The starting design was a nanobody directed at 3'-5' exonuclease domain-containing protein 2 from Bacteroides sp., possibly just one domain of it.

Target: MFKATIEKEDLRSLPLEAFQGEIHVIDTSAGVKKYLPILLKENLLGFDTETRPAFKKGQKNTVALLQFSTEFHAFLFRISSVGLPDQLIHLLENEDIKKIGAAVHDDLIELKAVREFQQAGFFDLQKYVEAFGIENKAVAKMAGIVLGFRISKSQQLSNWDAEALSEPQKLYAATDAWACYKIYSELQNYRLK

Starting nanobody: QVQLQESGGGLVQAGGSLTLSCAVSGLVDYIRIVGWFRQAPGKEREFVAAIRLLEGKTYYTDSVKGRFTISRDNAKNTVFLQMNSLKPEDTAVYYCAARLGFLFTDPDKPSSYQYWGQGTQVTVSS

Residues are numbered sequentially along each chain, not by an antibody scheme. All structures and outcomes here were computed, and none comes from measured binding.

The nanobody touched the target with all three CDRs. In CDR1, L27, D29 and Y30 lay against the target's N-terminal stretch, and R32 hydrogen-bonded to the backbone of target I145 and V146. In CDR2, L54 met target F2, while E55 sat near the like-charged target E186. CDR3 paired its G101 and F102 backbone with target G148 and L147, made a salt bridge from R99 to target E17, and rested F104 on target Q20 and W178.

## Variant 1: L100V

The L100V variant was predicted to bind far worse than the starting design. In CDR3, L100 had rested on target P15, and with valine no reliable pose emerged. Valine is shorter and branches nearer the backbone, so it may have fallen short of the proline or strained the loop.

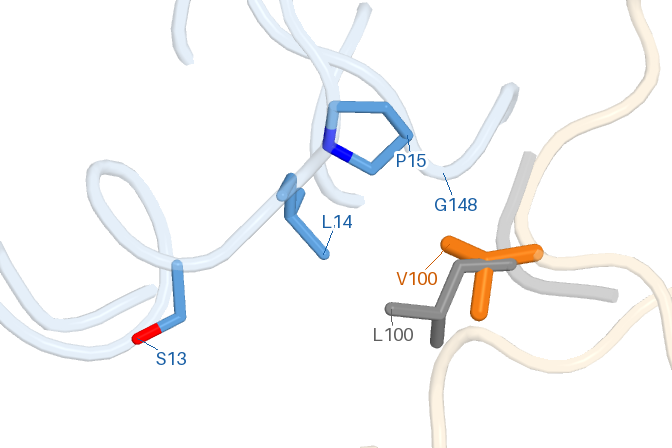
L100V near target S13, L14, P15 and G148, with the old side chain gray, the new one orange and target residues blue. Each close-up shows one of several predicted models, with close polar atoms joined by dashes; some don't hold up in repeat predictions, and the text doesn't count them.

## Variant 2: Y30Q+R32W

According to the prediction, Y30Q+R32W made the binder far worse at holding the target. Y30 had nestled among target I6, D10, L14 and G144, while R32 bonded to the target backbone and touched L147. The variant had no dependable placement. Glutamine lacks the ring and tryptophan lacks arginine's flexible hydrogen-bonding tip, so either could have been responsible.

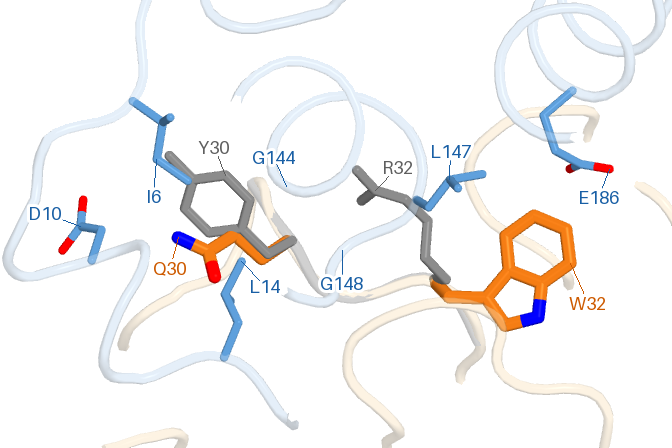
Y30Q+R32W laid onto the earlier pose, near target I6, D10, L14, G144 and L147.

## Variant 3: F104Y

The computed outcome for F104Y, against the starting design, was a wash. The CDR3 tyrosine kept phenylalanine's contacts with target Q20 and W178, reached F72 and hydrogen-bonded to the Q20 backbone. The hydroxyl evidently fitted, but brought no clear benefit and was not kept.

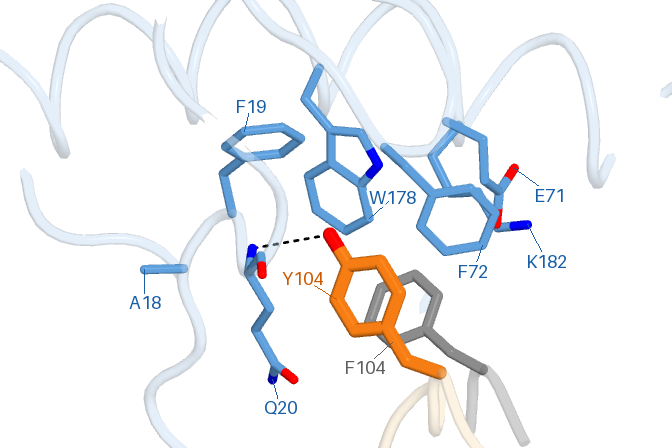
F104Y beside target Q20, F72 and W178.

## Variant 4: F102I

With F102I, the nanobody was expected to bind better, and this became the best design so far. Isoleucine kept the backbone bond to target L147 and the packing on L147 and E186, but gave up F149 and K182. Elsewhere, binder E55 gained contact with target K193, and binder R32 lost its packing on L147. Thinner packing does not explain a gain, though a β-branched residue may suit this backbone pairing.

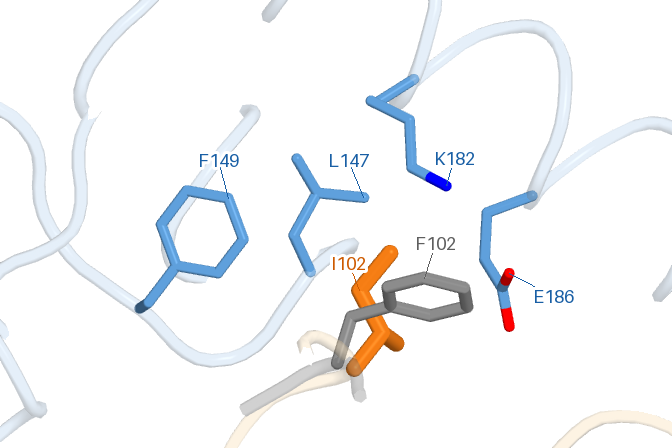
F102I among target L147, F149, K182 and E186.

## Variant 5: L54A+E55I

The prediction had L54A+E55I holding the target far less well than the F102I design. In CDR2, L54 had touched target F2, and E55 had lain near target E186 and K193. No trustworthy pose remained. Alanine probably could not cover F2 as leucine had, but this pair alone could not separate the two effects.

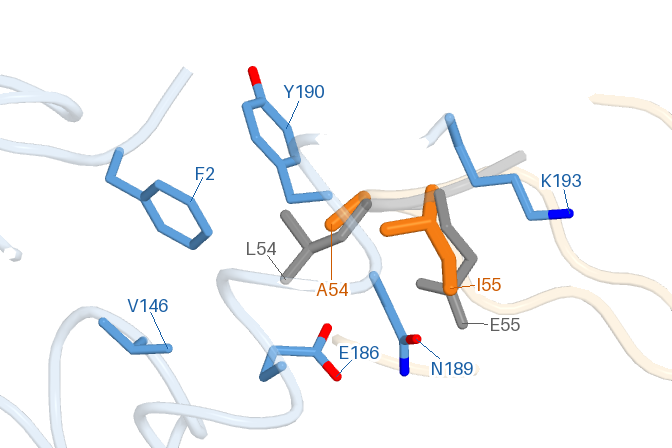
L54A+E55I near target F2, E186, N189, Y190 and K193.

## Variant 6: L54F+E55Y

For L54F+E55Y, the modelled result was roughly a tie with the best design so far. F54 kept target F2, added Y190 and made a backbone hydrogen bond to K193. Y55 replaced the charge repulsion with a hydrogen bond to target E186 and still touched K193. There was apparently room for rings here, but the added contacts gave no net gain, and the pair was dropped.

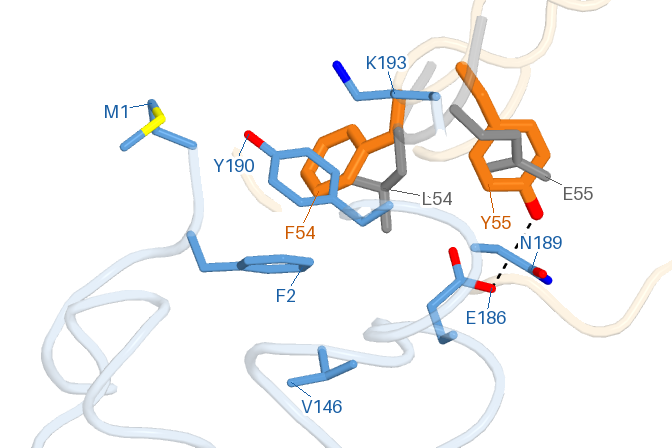
L54F+E55Y beside target F2, E186, Y190 and K193.

## Variant 7: L103G

The L103G variant was predicted to bind about the same and was not adopted. In CDR3, L103 had leaned on target E17, F149 and W178, whereas glycine only grazed F149. New contacts from binder R32, E55 and F104 to target L147, N189 and F19, respectively, may have offset the missing side chain.

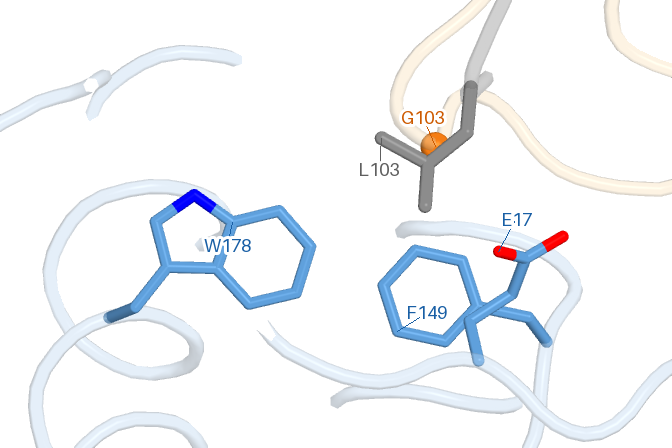
L103G near target E17, F149 and W178.

## Variant 8: I102E

By the prediction, I102E left the binder far worse at holding the target. I102 had lain against target L147 and E186, and the glutamate variant could not be placed with confidence. A carboxylate there would probably face both a greasy leucine and another negative charge.

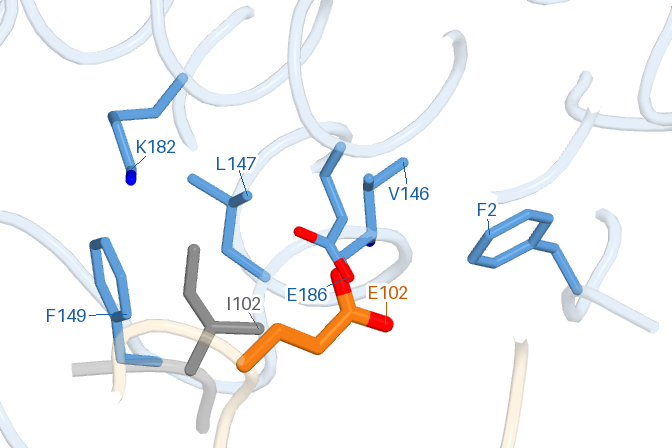
I102E laid onto the earlier pose, near target L147, F149, K182 and E186.

## Variant 9: E55I+L103G

The predicted outcome for E55I+L103G, relative to the F102I design, was a gain, and both substitutions were carried forward. I55 settled against target N189 and Y190, removing the negative charge near E186, while G103 only brushed its surroundings. Binder Y30, R32 and F104 picked up contacts with target G148, L147 and Q20, respectively, and binder I102 let go of E186.

Since L103G alone had been neutral, E55I likely supplied the gain, alone or together with the glycine. That also cast suspicion on L54A in variant 5.

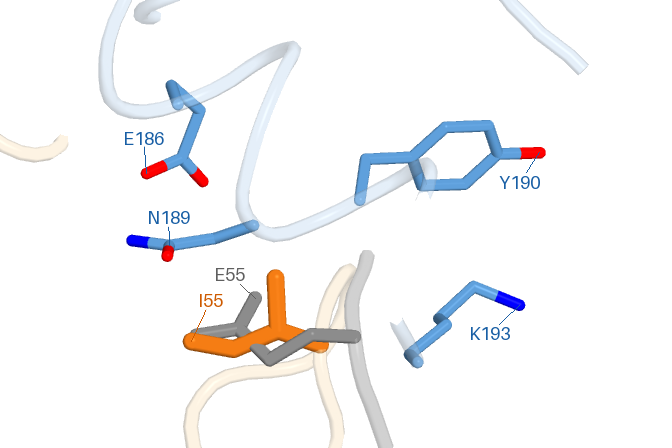
E55I beside target E186, N189, Y190 and K193.

## Variant 10: Y30K

With Y30K, binding was expected to be far worse than in the new best design so far. Y30 had been surrounded by target I6, D10, L14, G144 and G148, and lysine yielded no convincing pose. Even with the acidic D10 nearby, a thin charged chain seemed a poor replacement for a broad ring.

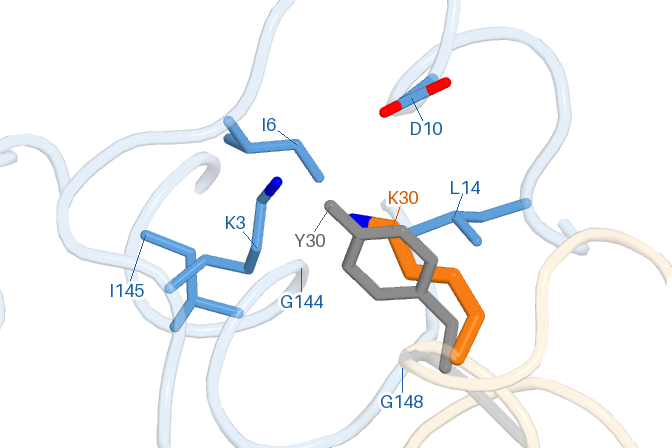
Y30K laid onto the earlier pose, near target I6, D10, L14 and G144.

## Variant 11: L27G

According to the prediction, L27G greatly weakened the hold on the target. L27 had rested on target S13, but glycine made no lasting contact and the pose shifted. Binder Y30 lost target D10 and G148, and framework R72 moved away from the like-charged target K193. The leucine may have helped hold CDR1 in shape, a job that flexible glycine would do poorly.

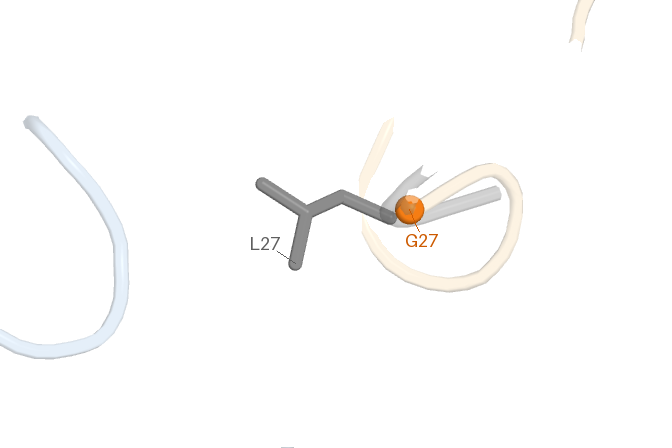
L27G with the old binder laid onto the new pose, where no target residue is close enough to be drawn.

## Variant 12: L27K+Y30R

The computed result for L27K+Y30R, against the best design so far, was a large loss. K27 found no stable partner, and R30 traded tyrosine's packing for a hydrogen bond to target S13. Binder D29 also lost target K3, and CDR3 lost both the R99 salt bridge to target E17 and the G101 bond to target G148. Disturbing CDR1 seemingly unsettled the wider interface, though neither substitution could be singled out.

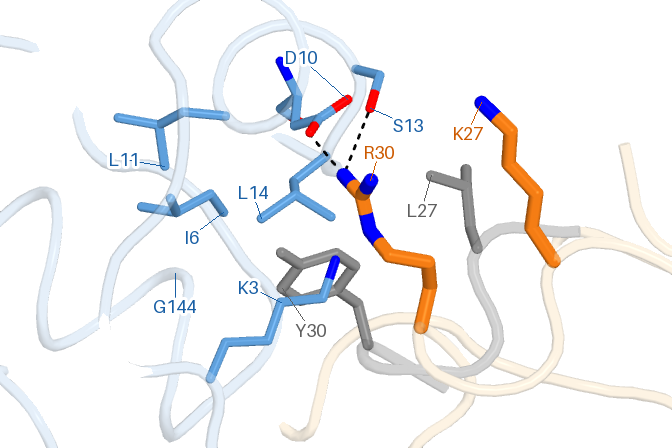
L27K+Y30R near target K3, I6, D10, S13 and L14.

## Variant 13: R52Y

The R52Y variant was predicted to bind about as well as the best design so far and was not kept. In CDR2, R52 had by now formed a salt bridge with target E186. Tyrosine made no persistent contact, while binder I102 regained its packing on E186. The bridge therefore looked dispensable.

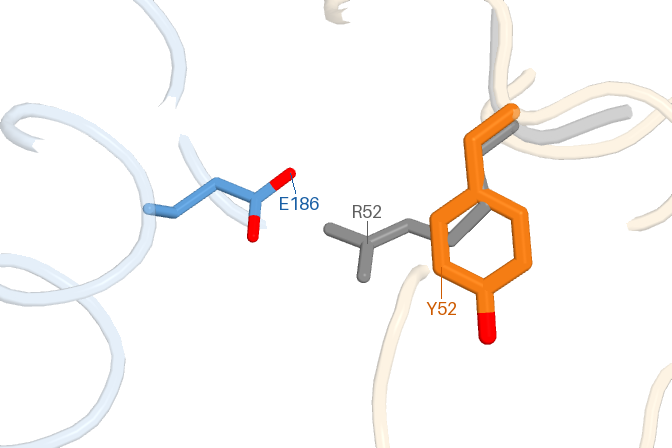
R52Y near target E186.

## Variant 14: F104G

In the prediction, F104G made the binder far worse at gripping the target. F104 had by this stage spread across target F19, Q20, G21, F72 and W178, and without it there was no reliable pose. Glycine presumably left that aromatic-rich patch uncovered and loosened the loop.

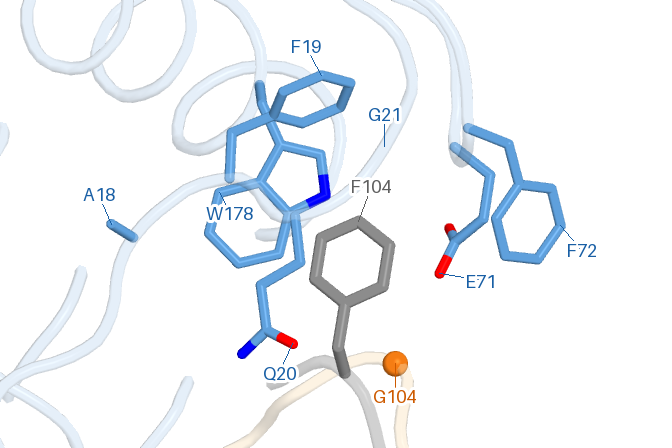
F104G laid onto the earlier pose, near target F19, Q20, G21, F72 and W178.

## Variant 15: Y30D

The modelled outcome for Y30D, compared with the best design so far, was a heavy loss. No credible pose replaced the one with Y30 tucked against target I6, L14 and their neighbours. Aspartate is short and could repel target D10, but since lysine had also fared badly, the missing ring was the likelier common cause.

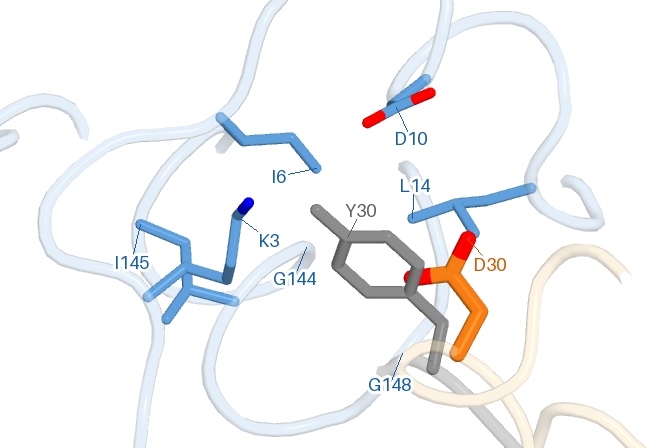
Y30D laid onto the earlier pose, near target I6, D10, L14 and G144.

## Variant 16: F104Y

On the design carrying E55I+F102I+L103G, F104Y was predicted to bind better, and it was carried forward. Tyrosine kept target F19, Q20, F72 and W178, exchanged G21 for E71, and hydrogen-bonded to W178 and the backbone of Q20 and E71. Binder Y30 lost its contact with target G148.

The same substitution had been neutral in variant 3. The intervening changes, perhaps the adjacent G103, may have let the ring sit where its hydroxyl found more partners.

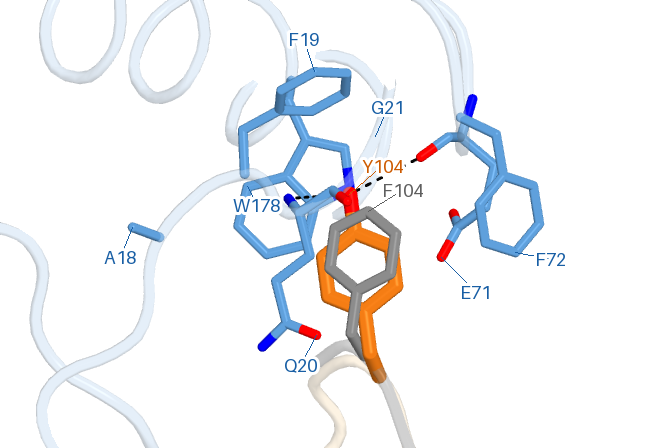
F104Y among target F19, Q20, E71, F72 and W178.

## Variant 17: G101W

According to the prediction, G101W held the target far more weakly than the best design so far. Binder G101 had bonded backbone to backbone with target G148, and the tryptophan variant had no dependable pose. So close an approach probably left no room for a bulky side chain.

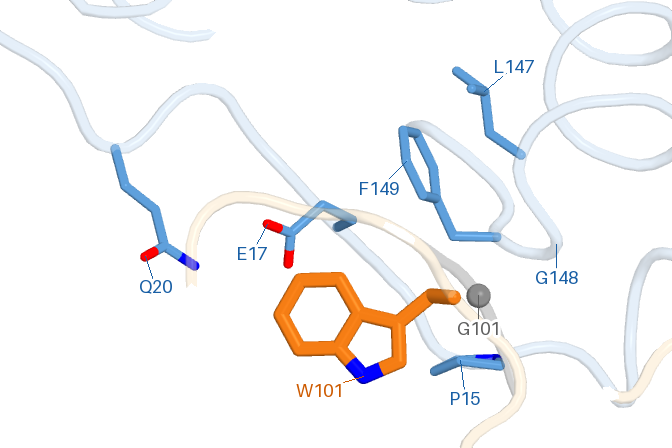
G101W near target P15, L147, G148 and F149.

## Variant 18: I55R

The predicted outcome for I55R, against the best design so far, was a large loss. Arginine still touched target N189, as isoleucine had, but binder R52 lost its salt bridge to target E186 and binder L54 lost target Y190. Losing that bridge had been tolerated in variant 13, so it was unlikely to be the whole story. A positive charge near binder R52 and target K193 may have displaced CDR2.

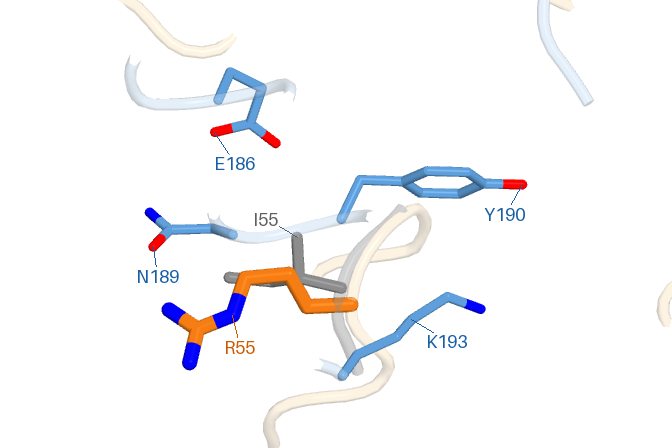
I55R beside target E186, N189, Y190 and K193.

## The final design

The best design overall was variant 16, carrying E55I+F102I+L103G+F104Y. It had a confidently modelled interface and was predicted to bind far better than the start.

Final nanobody: QVQLQESGGGLVQAGGSLTLSCAVSGLVDYIRIVGWFRQAPGKEREFVAAIRLLIGKTYYTDSVKGRFTISRDNAKNTVFLQMNSLKPEDTAVYYCAARLGIGYTDPDKPSSYQYWGQGTQVTVSS

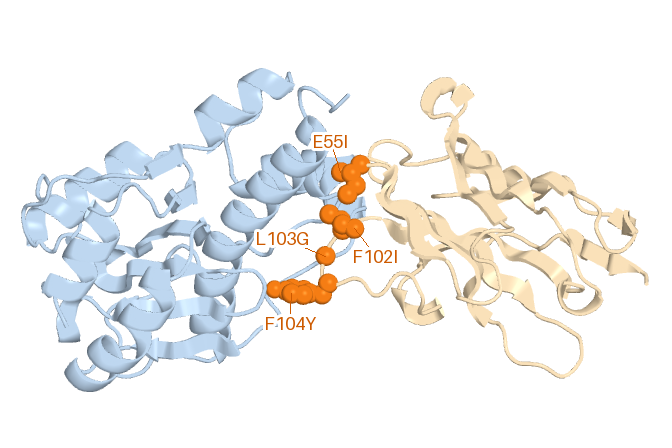
The final complex, with the target pale blue, the binder pale orange and the side chains that differ from the start as orange spheres.

## What this target wants

The predictions favor a CDR3 that lies close along the backbone of target L147 and G148, with glycine at binder position 101 and a compact hydrophobic residue such as isoleucine at 102. They favor leucine at 100 against target P15, and a ring at 104 over target F19, F72 and W178, with tyrosine best when its hydroxyl can reach polar partners.

In CDR1, they favor keeping Y30 against target I6 and L14, along with L27 beside target S13. Binder R32 kept its bonds to the target backbone but was never changed alone. In CDR2, the preference is for a sizeable hydrophobic residue at 54 against target F2, probably with isoleucine at 55 by target N189. The binder's R52 and L103 side chains appear expendable.

The changes to avoid, by these predictions, are charges at binder positions 30 and 55, an acid at 102, bulk at 101, and trimming the side chains at 27, 100 or 104.